# Tuning a minibinder against a nuclear transport factor 2 family protein

The starting design is a 63-residue minibinder with three helices, which sits against a nuclear transport factor 2 family protein from Pseudomonadota mainly through its first helix, third helix and C-terminal tail.

Target sequence: MTAMDFRNLLLLRLEIEALNSEFAYLIDHDQSERVADLFTVDGVYGRSTGGRSVGREAIRNSYSLRKDNGPRTARHIFSNLRLTPLDDGRVGGSCVLTLFAKDGLPPHPADPMVVADYDDIYECGDDGRWRFKERIITWIFVREGASSPLALGAGQEKR

Starting binder sequence: SRIRSPEEKEAMKKKAVEFLTKRKDSIEKKGIDFEELLNKAIKAIDEDDDEKIQELDDLLNPI

In silico complex, binder last:
Amino acid sequence: MTAMDFRNLLLLRLEIEALNSEFAYLIDHDQSERVADLFTVDGVYGRSTGGRSVGREAIRNSYSLRKDNGPRTARHIFSNLRLTPLDDGRVGGSCVLTLFAKDGLPPHPADPMVVADYDDIYECGDDGRWRFKERIITWIFVREGASSPLALGAGQEKR
Amino acid sequence: SRIRSPEEKEAMKKKAVEFLTKRKDSIEKKGIDFEELLNKAIKAIDEDDDEKIQELDDLLNPI
């Protein structure tokens, strides 16, 4: 790898880290519907074996509906970012999410709600901004009794 | 799919109806058909369709 290639990869990494930090910030600080602006117009967000929002406006609507559930205290912590440039100029990526989340106001017990894998495709727009083209979530560890509004604990909580 | 008792299904449906009905106006403002969404949730619960339940749940509670 040449020195120029190495420097370009470092700059790419910094831009993708900034994008992921903004994703976490918007959700964790009451601006969750703005997360949609971090996706391409046709972006996809959702679960590997579950529901997905297809399109920026679908993503916005999903987060807007979540805000109607009431306040949530959350901290999204990303780690182990790995990036793979693709042949078409996009970038594949993976990272680990450690999510602390609970409904209501802090403080809460310091146990994660979920540890998940993100599998991502990033795309640089004509405006020079990197966005998520795709973010797919696989839940790996799940806190026992983590609530779910529709299931209301049915498949998640055995009480 | 898991098999649930009739009592479990009725409790799940009651919670789903309460949850979605409280949000009917917000759902409809976003161009989502409330009656269709509600019927999908009830059907999924009645049929023990865990994949459909999870699909709907992921829509309503993104992380």

Binder helix 1 lies along the target helix carrying Leu65, Asp68 and Asn69. Helix 3 meets the target loop around Leu150, and its Asp58 forms a salt bridge with target Arg47. In the tail, binder Pro62 rests against target Ser62, Tyr63 and Arg66, while binder Ile63 reaches target Leu99, Ile137 and Trp139.

The structures here are predictions, and every outcome is computed from them rather than measured. Each trial is compared with the working design, meaning the best design up to that point.

## 1. p.Ile32Arg + p.Ile63Leu

With p.Ile32Arg + p.Ile63Leu, the modelled interface deteriorates. Binder Ile32 originally just grazes target Leu65, whereas Ile63 sits against a hydrophobic patch and hydrogen-bonds through its backbone to target His76. The mutant cannot be placed reliably. Either the added charge or the different branching of the last side chain could be responsible, and neither is kept.

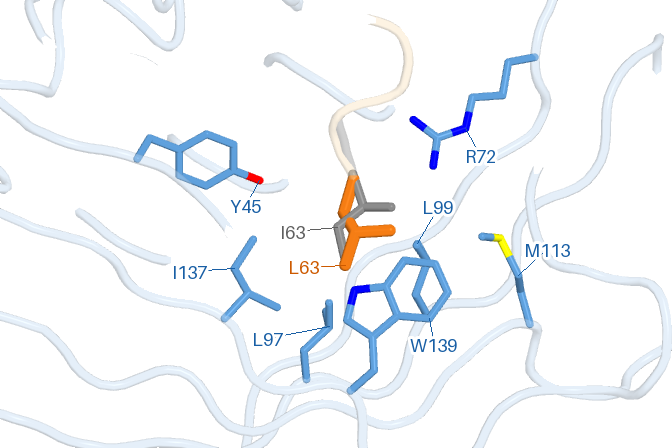
Binder p.Ile63Leu, with the old side chain gray, the new one orange, and target residues including Leu99, Ile137 and Trp139 blue. Throughout, dashed lines are the polar contacts of just the one model drawn; the description keeps to bonds found in a majority of the models.

## 2. p.Leu60Arg

The mutation p.Leu60Arg makes the modelled interface deteriorate sharply. Binder Leu60 lies against target Leu150, and with arginine there, no dependable binding arrangement emerges. A likely reason is the cost of pushing a charged group into a contact between two leucines. Leu60 stays.

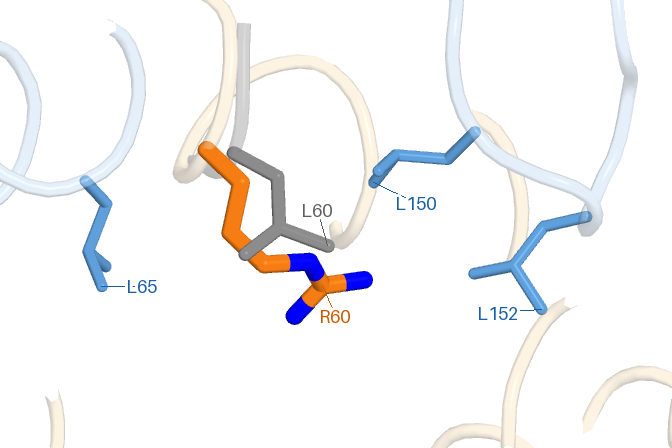
Binder p.Leu60Arg beside target Leu65, Leu150 and Leu152.

## 3. p.Asp58Arg

After p.Asp58Arg, the modelled interface deteriorates severely. Binder Asp58 pairs with target Arg47 and hydrogen-bonds to the backbone of target Gly51. The mutant's placement is uncertain, but reversing the charge presumably turns attraction to that arginine into repulsion. The aspartate is retained.

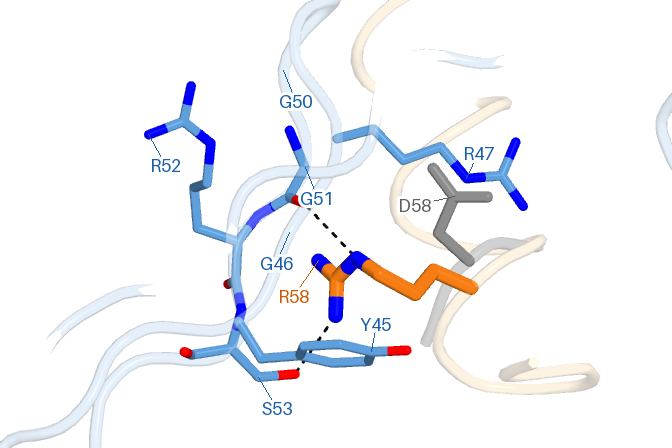
Binder p.Asp58Arg with target Arg47, Gly50 and Gly51.

## 4. p.Lys30Tyr

With p.Lys30Tyr, the modelled interface improves greatly. Like the lysine, binder Tyr30 touches target Asn61, Ser64 and Leu65. It also contacts and hydrogen-bonds to target Asp68, and its backbone bonds to target Asn61. Next door, binder Lys29 gains a salt bridge to target Asp68.

Tyrosine plausibly suits this mixed surface because its ring covers the helix while its hydroxyl offers a polar partner. Tyr30 enters the working design.

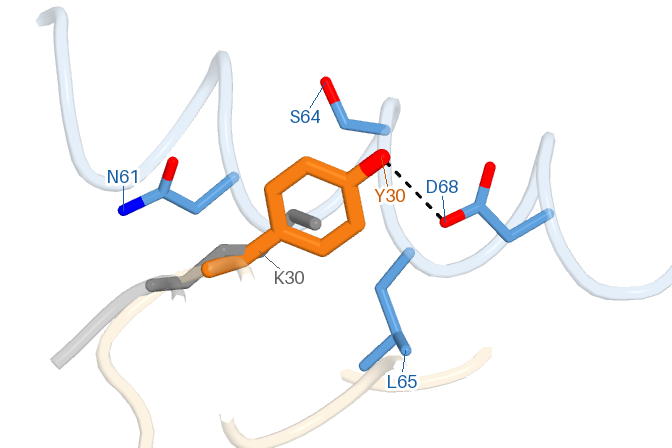
Binder p.Lys30Tyr against target Asn61, Ser64, Leu65 and Asp68.

## 5. p.Phe19Gln + p.Gln54Trp + p.Pro62Tyr

Combining p.Phe19Gln + p.Gln54Trp + p.Pro62Tyr causes the modelled interface to deteriorate sharply. Binder residue 19 moves from target Leu152 to Pro149 and Leu150. Binder Trp54 touches target Thr49, giving up glutamine's hydrogen bond to target Arg47. Binder Tyr62 reaches target Tyr45 and Ser53 but loses proline's contacts with target Arg66 and Arg72.

The whole binder shifts, and its Asp58 and Leu59 lose hydrogen bonds. The larger rings may be displacing it, although no mutation is isolated. All are discarded.

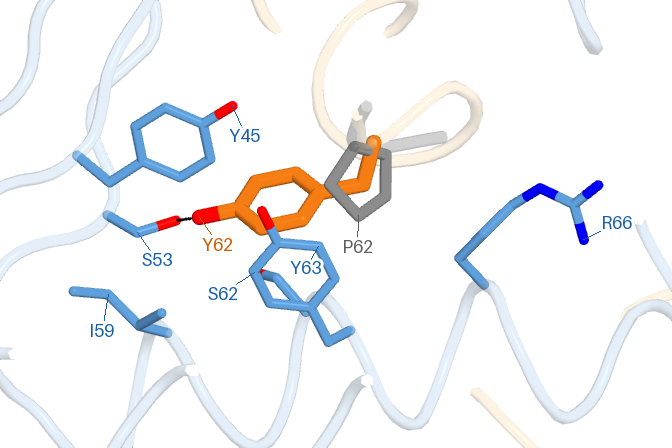
Binder p.Pro62Tyr among target Tyr45, Ser53, Ser62, Tyr63 and Arg66.

## 6. p.Glu8Arg + p.Glu55Ala + p.Leu56Ile

For p.Glu8Arg + p.Glu55Ala + p.Leu56Ile, the modelled interface improves. Binder Arg8 forms a salt bridge with target Glu157, where glutamate had no stable partner. Binder Ala55 eases away from target Gly51, while binder Ile56 and Phe19 settle against target Leu150.

Better charge matching and closer hydrophobic packing could both contribute, but their shares cannot be separated. All three mutations carry forward.

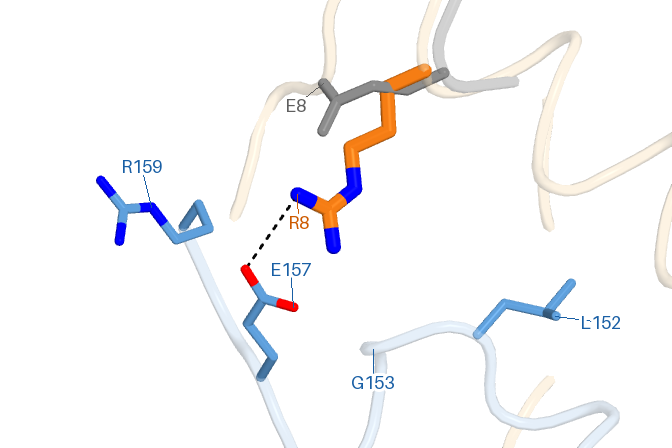
Binder p.Glu8Arg near target Leu152, Glu157 and Arg159.

## 7. p.Arg23Tyr + p.Asp58Glu + p.Leu60Tyr

Under p.Arg23Tyr + p.Asp58Glu + p.Leu60Tyr, the modelled interface deteriorates greatly. In the working design, these binder positions engage target Asn69, Arg47 and Leu65, respectively. The mutant has no trustworthy pose to inspect. Glutamate preserves charge but adds length, and tyrosine is bulkier than leucine, so poor fit is one possibility. The set is dropped.

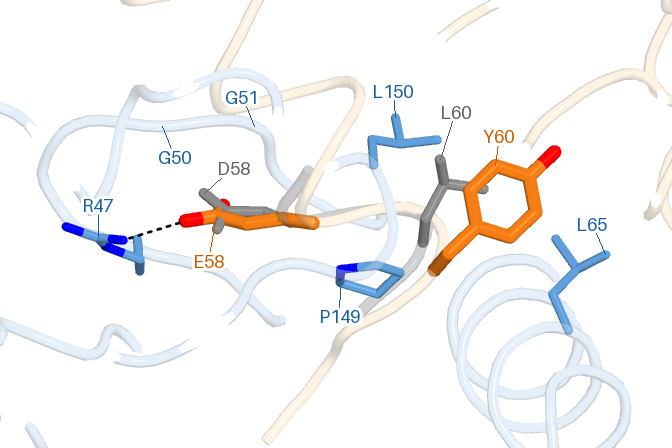
Binder p.Asp58Glu + p.Leu60Tyr with target Arg47, Gly51, Leu65 and Leu150.

## 8. p.Asp57Asn + p.Pro62His

The pair p.Asp57Asn + p.Pro62His makes the modelled interface deteriorate severely. Binder Asn57 keeps the hydrogen bond to target Ser148 and adds one to the backbone of target Leu150. Binder His62 contacts target Tyr45 in place of Arg66, and binder Asn61 gains bonds to target Arg66 and Arg72.

These contacts do not explain so large a loss. Removing proline may loosen the tail, as it may in trial 5, but that remains an inference. Neither mutation is kept.

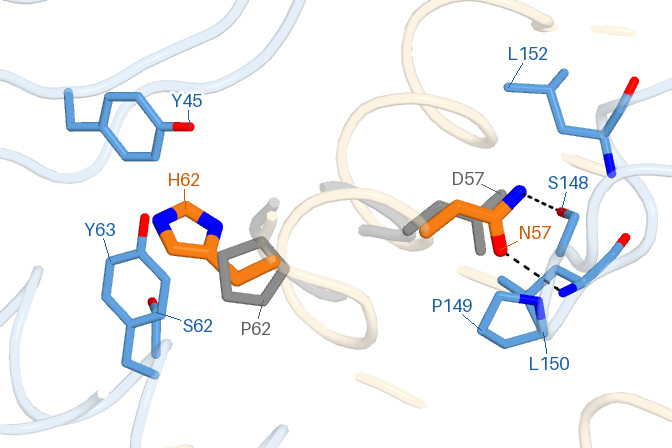
Binder p.Asp57Asn + p.Pro62His with target Tyr45, Tyr63, Ser148 and Leu150.

## 9. p.Ile3Leu + p.Ile32Leu

With p.Ile3Leu + p.Ile32Leu, the modelled interface is essentially unchanged. Binder residue 3 loses a faint contact with target Arg159, and residue 32 still only brushes target Leu65. Both seem too peripheral for such conservative swaps to matter, even though binder Met12 and Gln54 pick up contacts. The isoleucines remain.

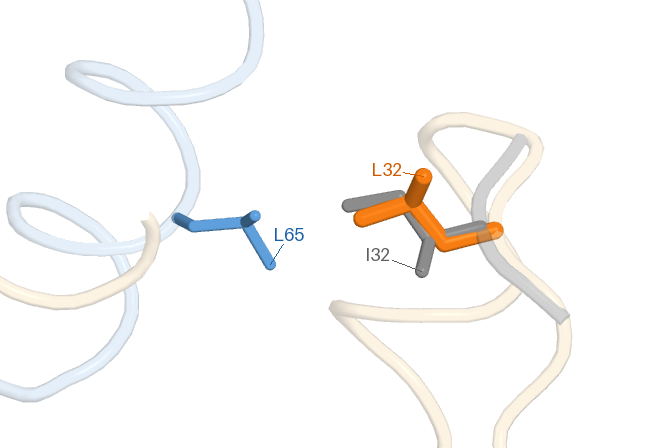
Binder p.Ile32Leu next to target Leu65.

## 10. p.Arg23Met

After p.Arg23Met, the modelled interface holds about level. Binder Met23 lies against target Asp68 and Asn69 without arginine's hydrogen bond to the latter. Meanwhile, binder Asn61 gains bonds to target Arg66 and Arg72. The lost bond thus appears dispensable or compensated, and the working design keeps Arg23.

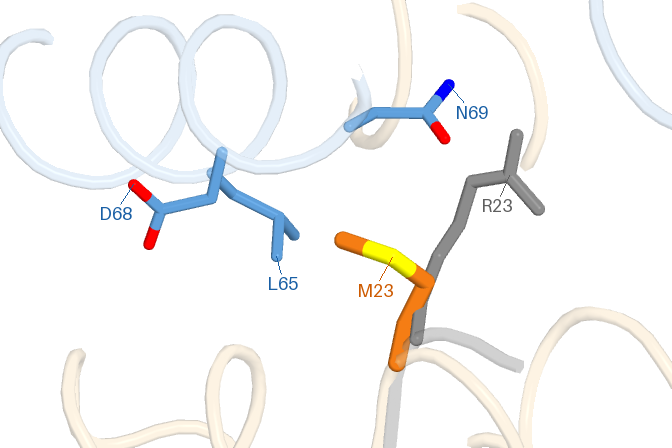
Binder p.Arg23Met alongside target Leu65, Asp68 and Asn69.

## 11. p.Asp57Gly

The mutation p.Asp57Gly leaves the modelled interface much as it is. Glycine gives up the hydrogen bond to target Ser148, and binder Asp58 loses its contacts with target Gly51. New contacts may offset this: binder Ile53 meets target Leu150, and binder Gln54 and Asn61 bond to target Thr49 and Arg66, respectively. Asp57 looks nonessential but stays.

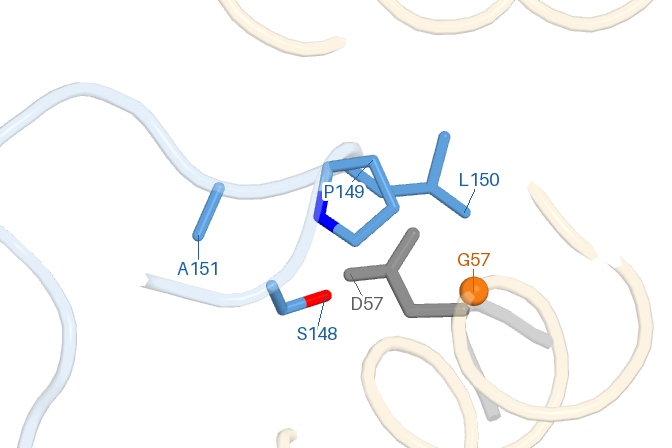
Binder p.Asp57Gly by target Ser148, Pro149, Leu150 and Ala151.

## 12. p.Phe19Arg + p.Arg23His

On introducing p.Phe19Arg + p.Arg23His, the modelled interface deteriorates. Binder Arg19 trades the ring's packing against target Pro149 and Leu150 for a hydrogen bond to the backbone of target Ala151. Binder His23 still bonds to target Asn69, but binder Ser26 and Asp57 lose their bonds to target Asp68 and Ser148.

Losing aromatic cover over a nonpolar loop is a plausible cause, though histidine may contribute. The pair is rejected.

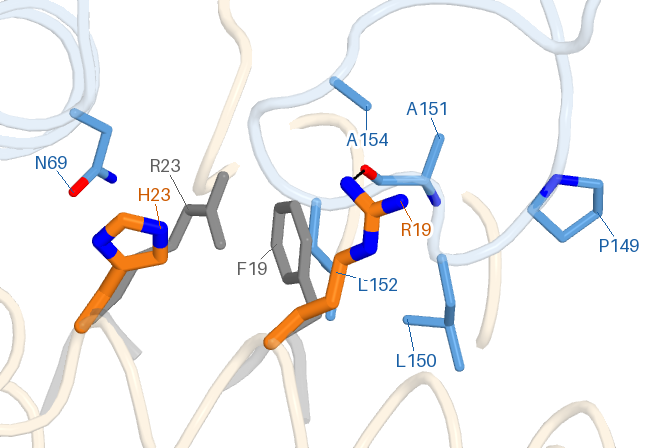
Binder p.Phe19Arg + p.Arg23His with target Asn69, Pro149, Leu150 and Ala151.

## 13. p.Arg23Met + p.Ile56Leu

For p.Arg23Met + p.Ile56Leu, the modelled interface shows little change. Binder Met23 rests along target Leu65, Asp68 and Asn69. Binder Leu56 draws back from target Leu150, but binder Leu60 now contacts it, perhaps compensating. The salt bridge from binder Arg8 to target Glu157 disappears without evident cost. Neither mutation is adopted.

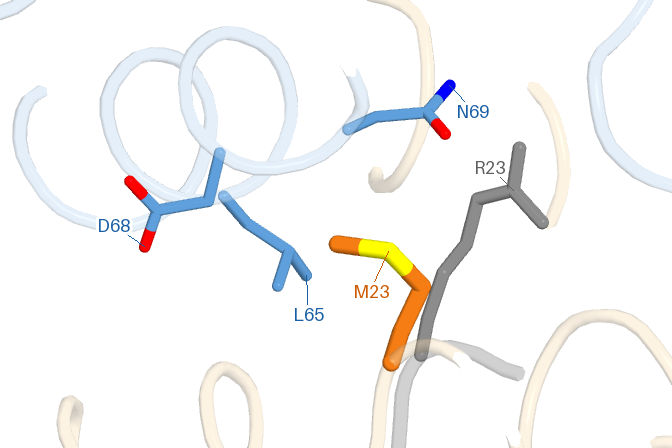
Binder p.Arg23Met near target Leu65, Asp68 and Asn69.

## 14. p.Arg4Gln + p.Gln54Glu

With p.Arg4Gln + p.Gln54Glu, the modelled interface stays about the same. Binder residue 4 loses a glancing contact with target Glu157. Binder Glu54 remains against target Arg47, but its hydrogen bond goes to target Thr49, and the added charge yields no new salt bridge. Binder Arg8 and Asp58 also lose bonds to target Glu157 and Gly51, which suggests those are optional. The working design stands.

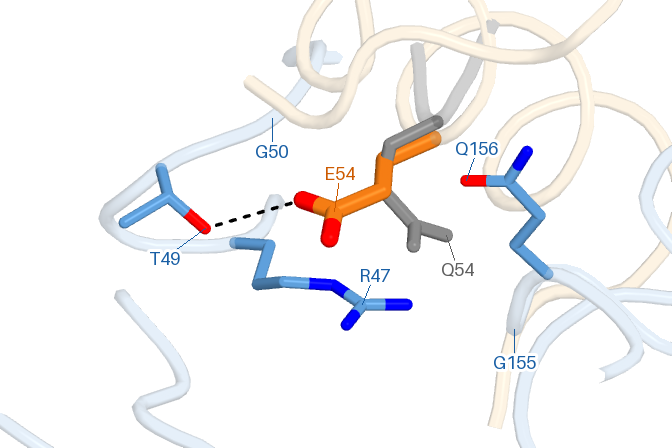
Binder p.Gln54Glu beside target Arg47, Thr49 and Gly50.

## 15. p.Lys15Leu + p.Ala55Gln

Following p.Lys15Leu + p.Ala55Gln, the modelled interface deteriorates. Binder residue 15 loses its light touch on target Pro149, while Gln55 presses closer to target Gly50 and Gly51 than alanine does. A small residue may be preferable opposite these glycines, consistent with trial 6, but the contacts do not settle the cause. Both mutations are dropped.

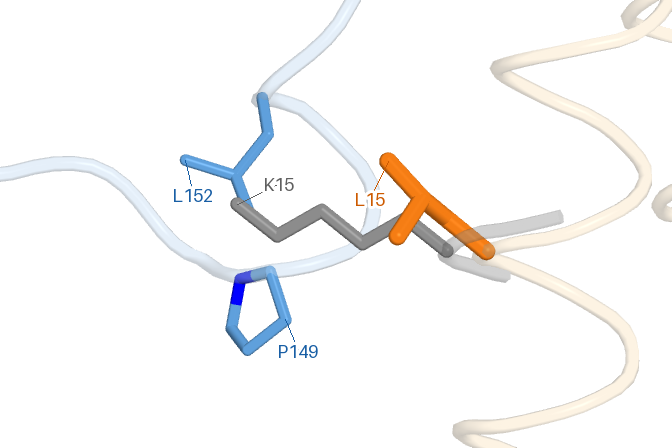
Binder p.Lys15Leu with target Pro149 and Leu152.

## 16. p.Ile3Ala + p.Ile45Thr

The pair p.Ile3Ala + p.Ile45Thr leaves the modelled interface effectively unchanged. The binder isoleucines only skim target Arg159 and Leu152, respectively, and their smaller replacements make no persistent contact. Such marginal interactions apparently contribute little. Neither mutation carries forward.

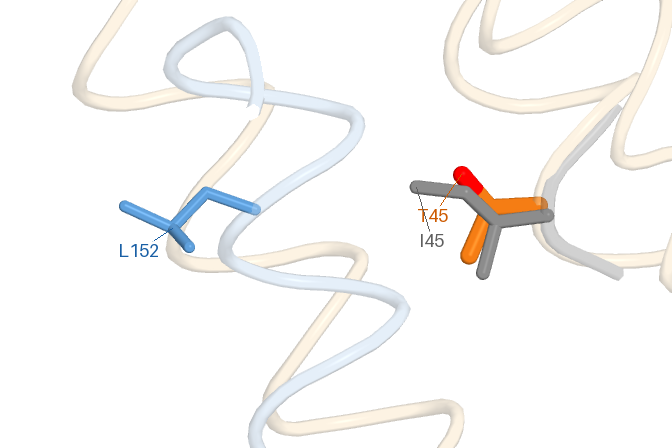
Binder p.Ile45Thr near target Leu152.

## 17. p.Arg8Lys + p.Ser26Ala

With p.Arg8Lys + p.Ser26Ala, the modelled interface deteriorates. Binder Lys8 does not maintain the salt bridge to target Glu157, and Ala26 lacks the hydroxyl that bonds to target Asp68. Binder Phe19 also comes away from target Pro149 and Leu150.

Because trials 13 and 14 tolerate losing that salt bridge, the missing serine bond or aromatic packing is the likelier explanation. Both also vanish in trial 12. Arg8 and Ser26 stay.

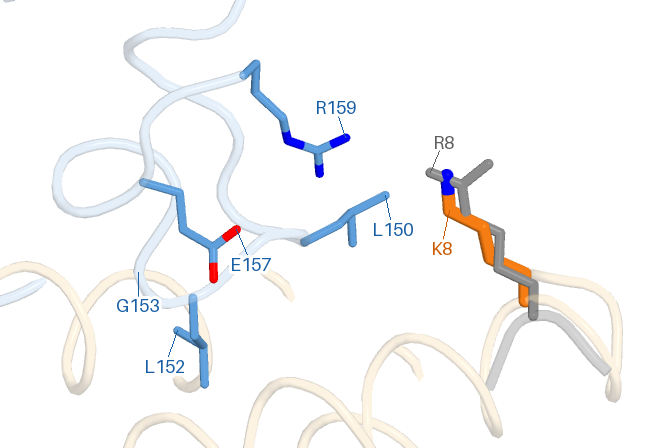
Binder p.Arg8Lys with target Leu152, Glu157 and Arg159.

## 18. p.Lys15Asp + p.Ile32Phe

After p.Lys15Asp + p.Ile32Phe, the modelled interface remains comparable. Binder Asp15 grazes target Leu152 and Gly153, Phe32 settles against target Asn61 and Leu65, and binder Arg8 loses its salt bridge. The extra packing brings no net benefit, so the pair is left out. Lysine seems replaceable at binder position 15, pointing tentatively to Gln55 as the problem in trial 15.

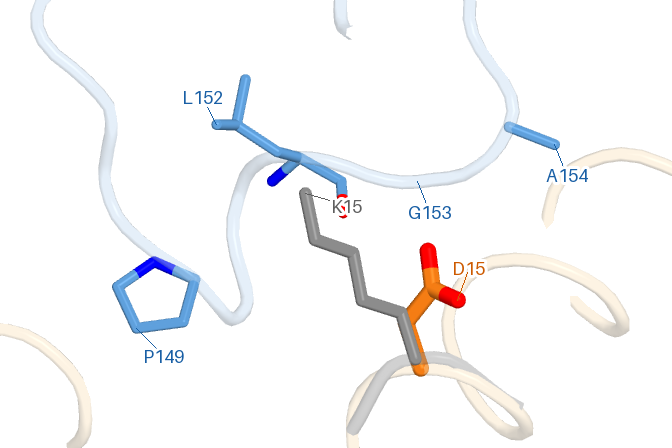
Binder p.Lys15Asp near target Pro149, Leu152 and Gly153.

## 19. p.Phe19Tyr + p.Leu59Phe

With p.Phe19Tyr + p.Leu59Phe, the modelled interface improves. Binder Tyr19 preserves the packing against target Pro149 and Leu150. Binder Phe59 keeps its backbone bond to target Ser62 and now also lies against that serine and target Leu65. Binder Arg23 gains a bond to the backbone of target Leu65, and binder Asn61 meets target Arg66, while binder Asp58 retains only its salt bridge.

Broader coverage of the target helix by Phe59 is a reasonable explanation, although neither mutation is tested alone. Both are kept.

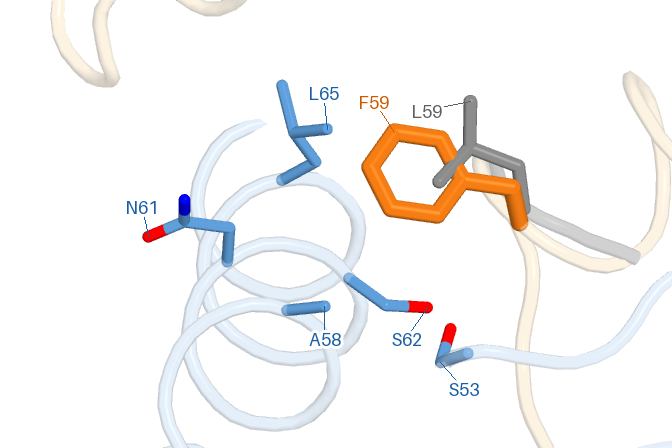
Binder p.Leu59Phe against target Asn61, Ser62 and Leu65.

## What this target wants from a binder

The best design overall carries p.Glu8Arg + p.Phe19Tyr + p.Lys30Tyr + p.Glu55Ala + p.Leu56Ile + p.Leu59Phe. Its modelled interface is greatly improved over the start and is predicted with confidence.

Final binder sequence: SRIRSPERKEAMKKKAVEYLTKRKDSIEKYGIDFEELLNKAIKAIDEDDDEKIQAIDDFLNPI

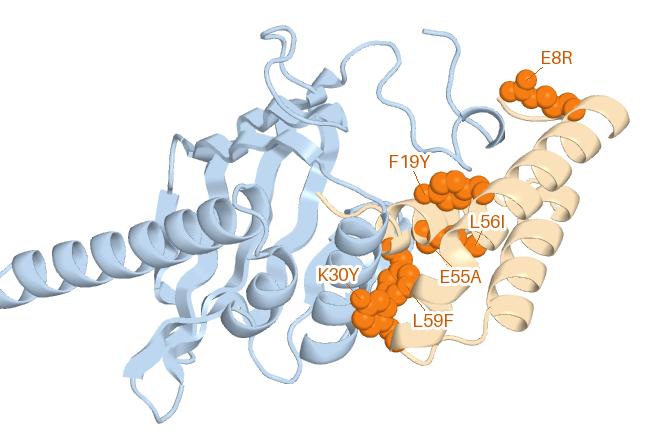
The whole final complex, with the target pale blue, the binder pale orange and side chains that differ from the start as orange spheres.

Along the target helix, the predictions favor nonpolar cover for Leu65 and polar partners for Asp68. Binder Tyr30 supplies both and is the only mutation shown to help by itself. Binder Ile27 and Phe59 add packing, while Ser26 and Lys29 provide a hydrogen bond and a complementary charge.

At target Pro149 and Leu150, the favored designs have an aromatic residue at binder position 19 and aliphatic residues at 53 and 56. They also keep binder Asp58 opposite target Arg47, leucine at 60, and a Pro62–Ile63 tail reaching target Leu99, Ile137 and Trp139. A small residue at binder position 55 may help. There is more latitude at binder positions 3, 4 and 45, and Met23 and Gly57 are each tolerated. Binder Arg8 is absent from the final contacts, so its salt bridge looks secondary.

The predictions argue most clearly against arginine at binder positions 58 and 60. With less certainty, since the evidence comes from combined mutations, they also disfavor replacing binder Pro62 with an aromatic residue, removing the ring at position 19, or giving up the Ser26 hydroxyl.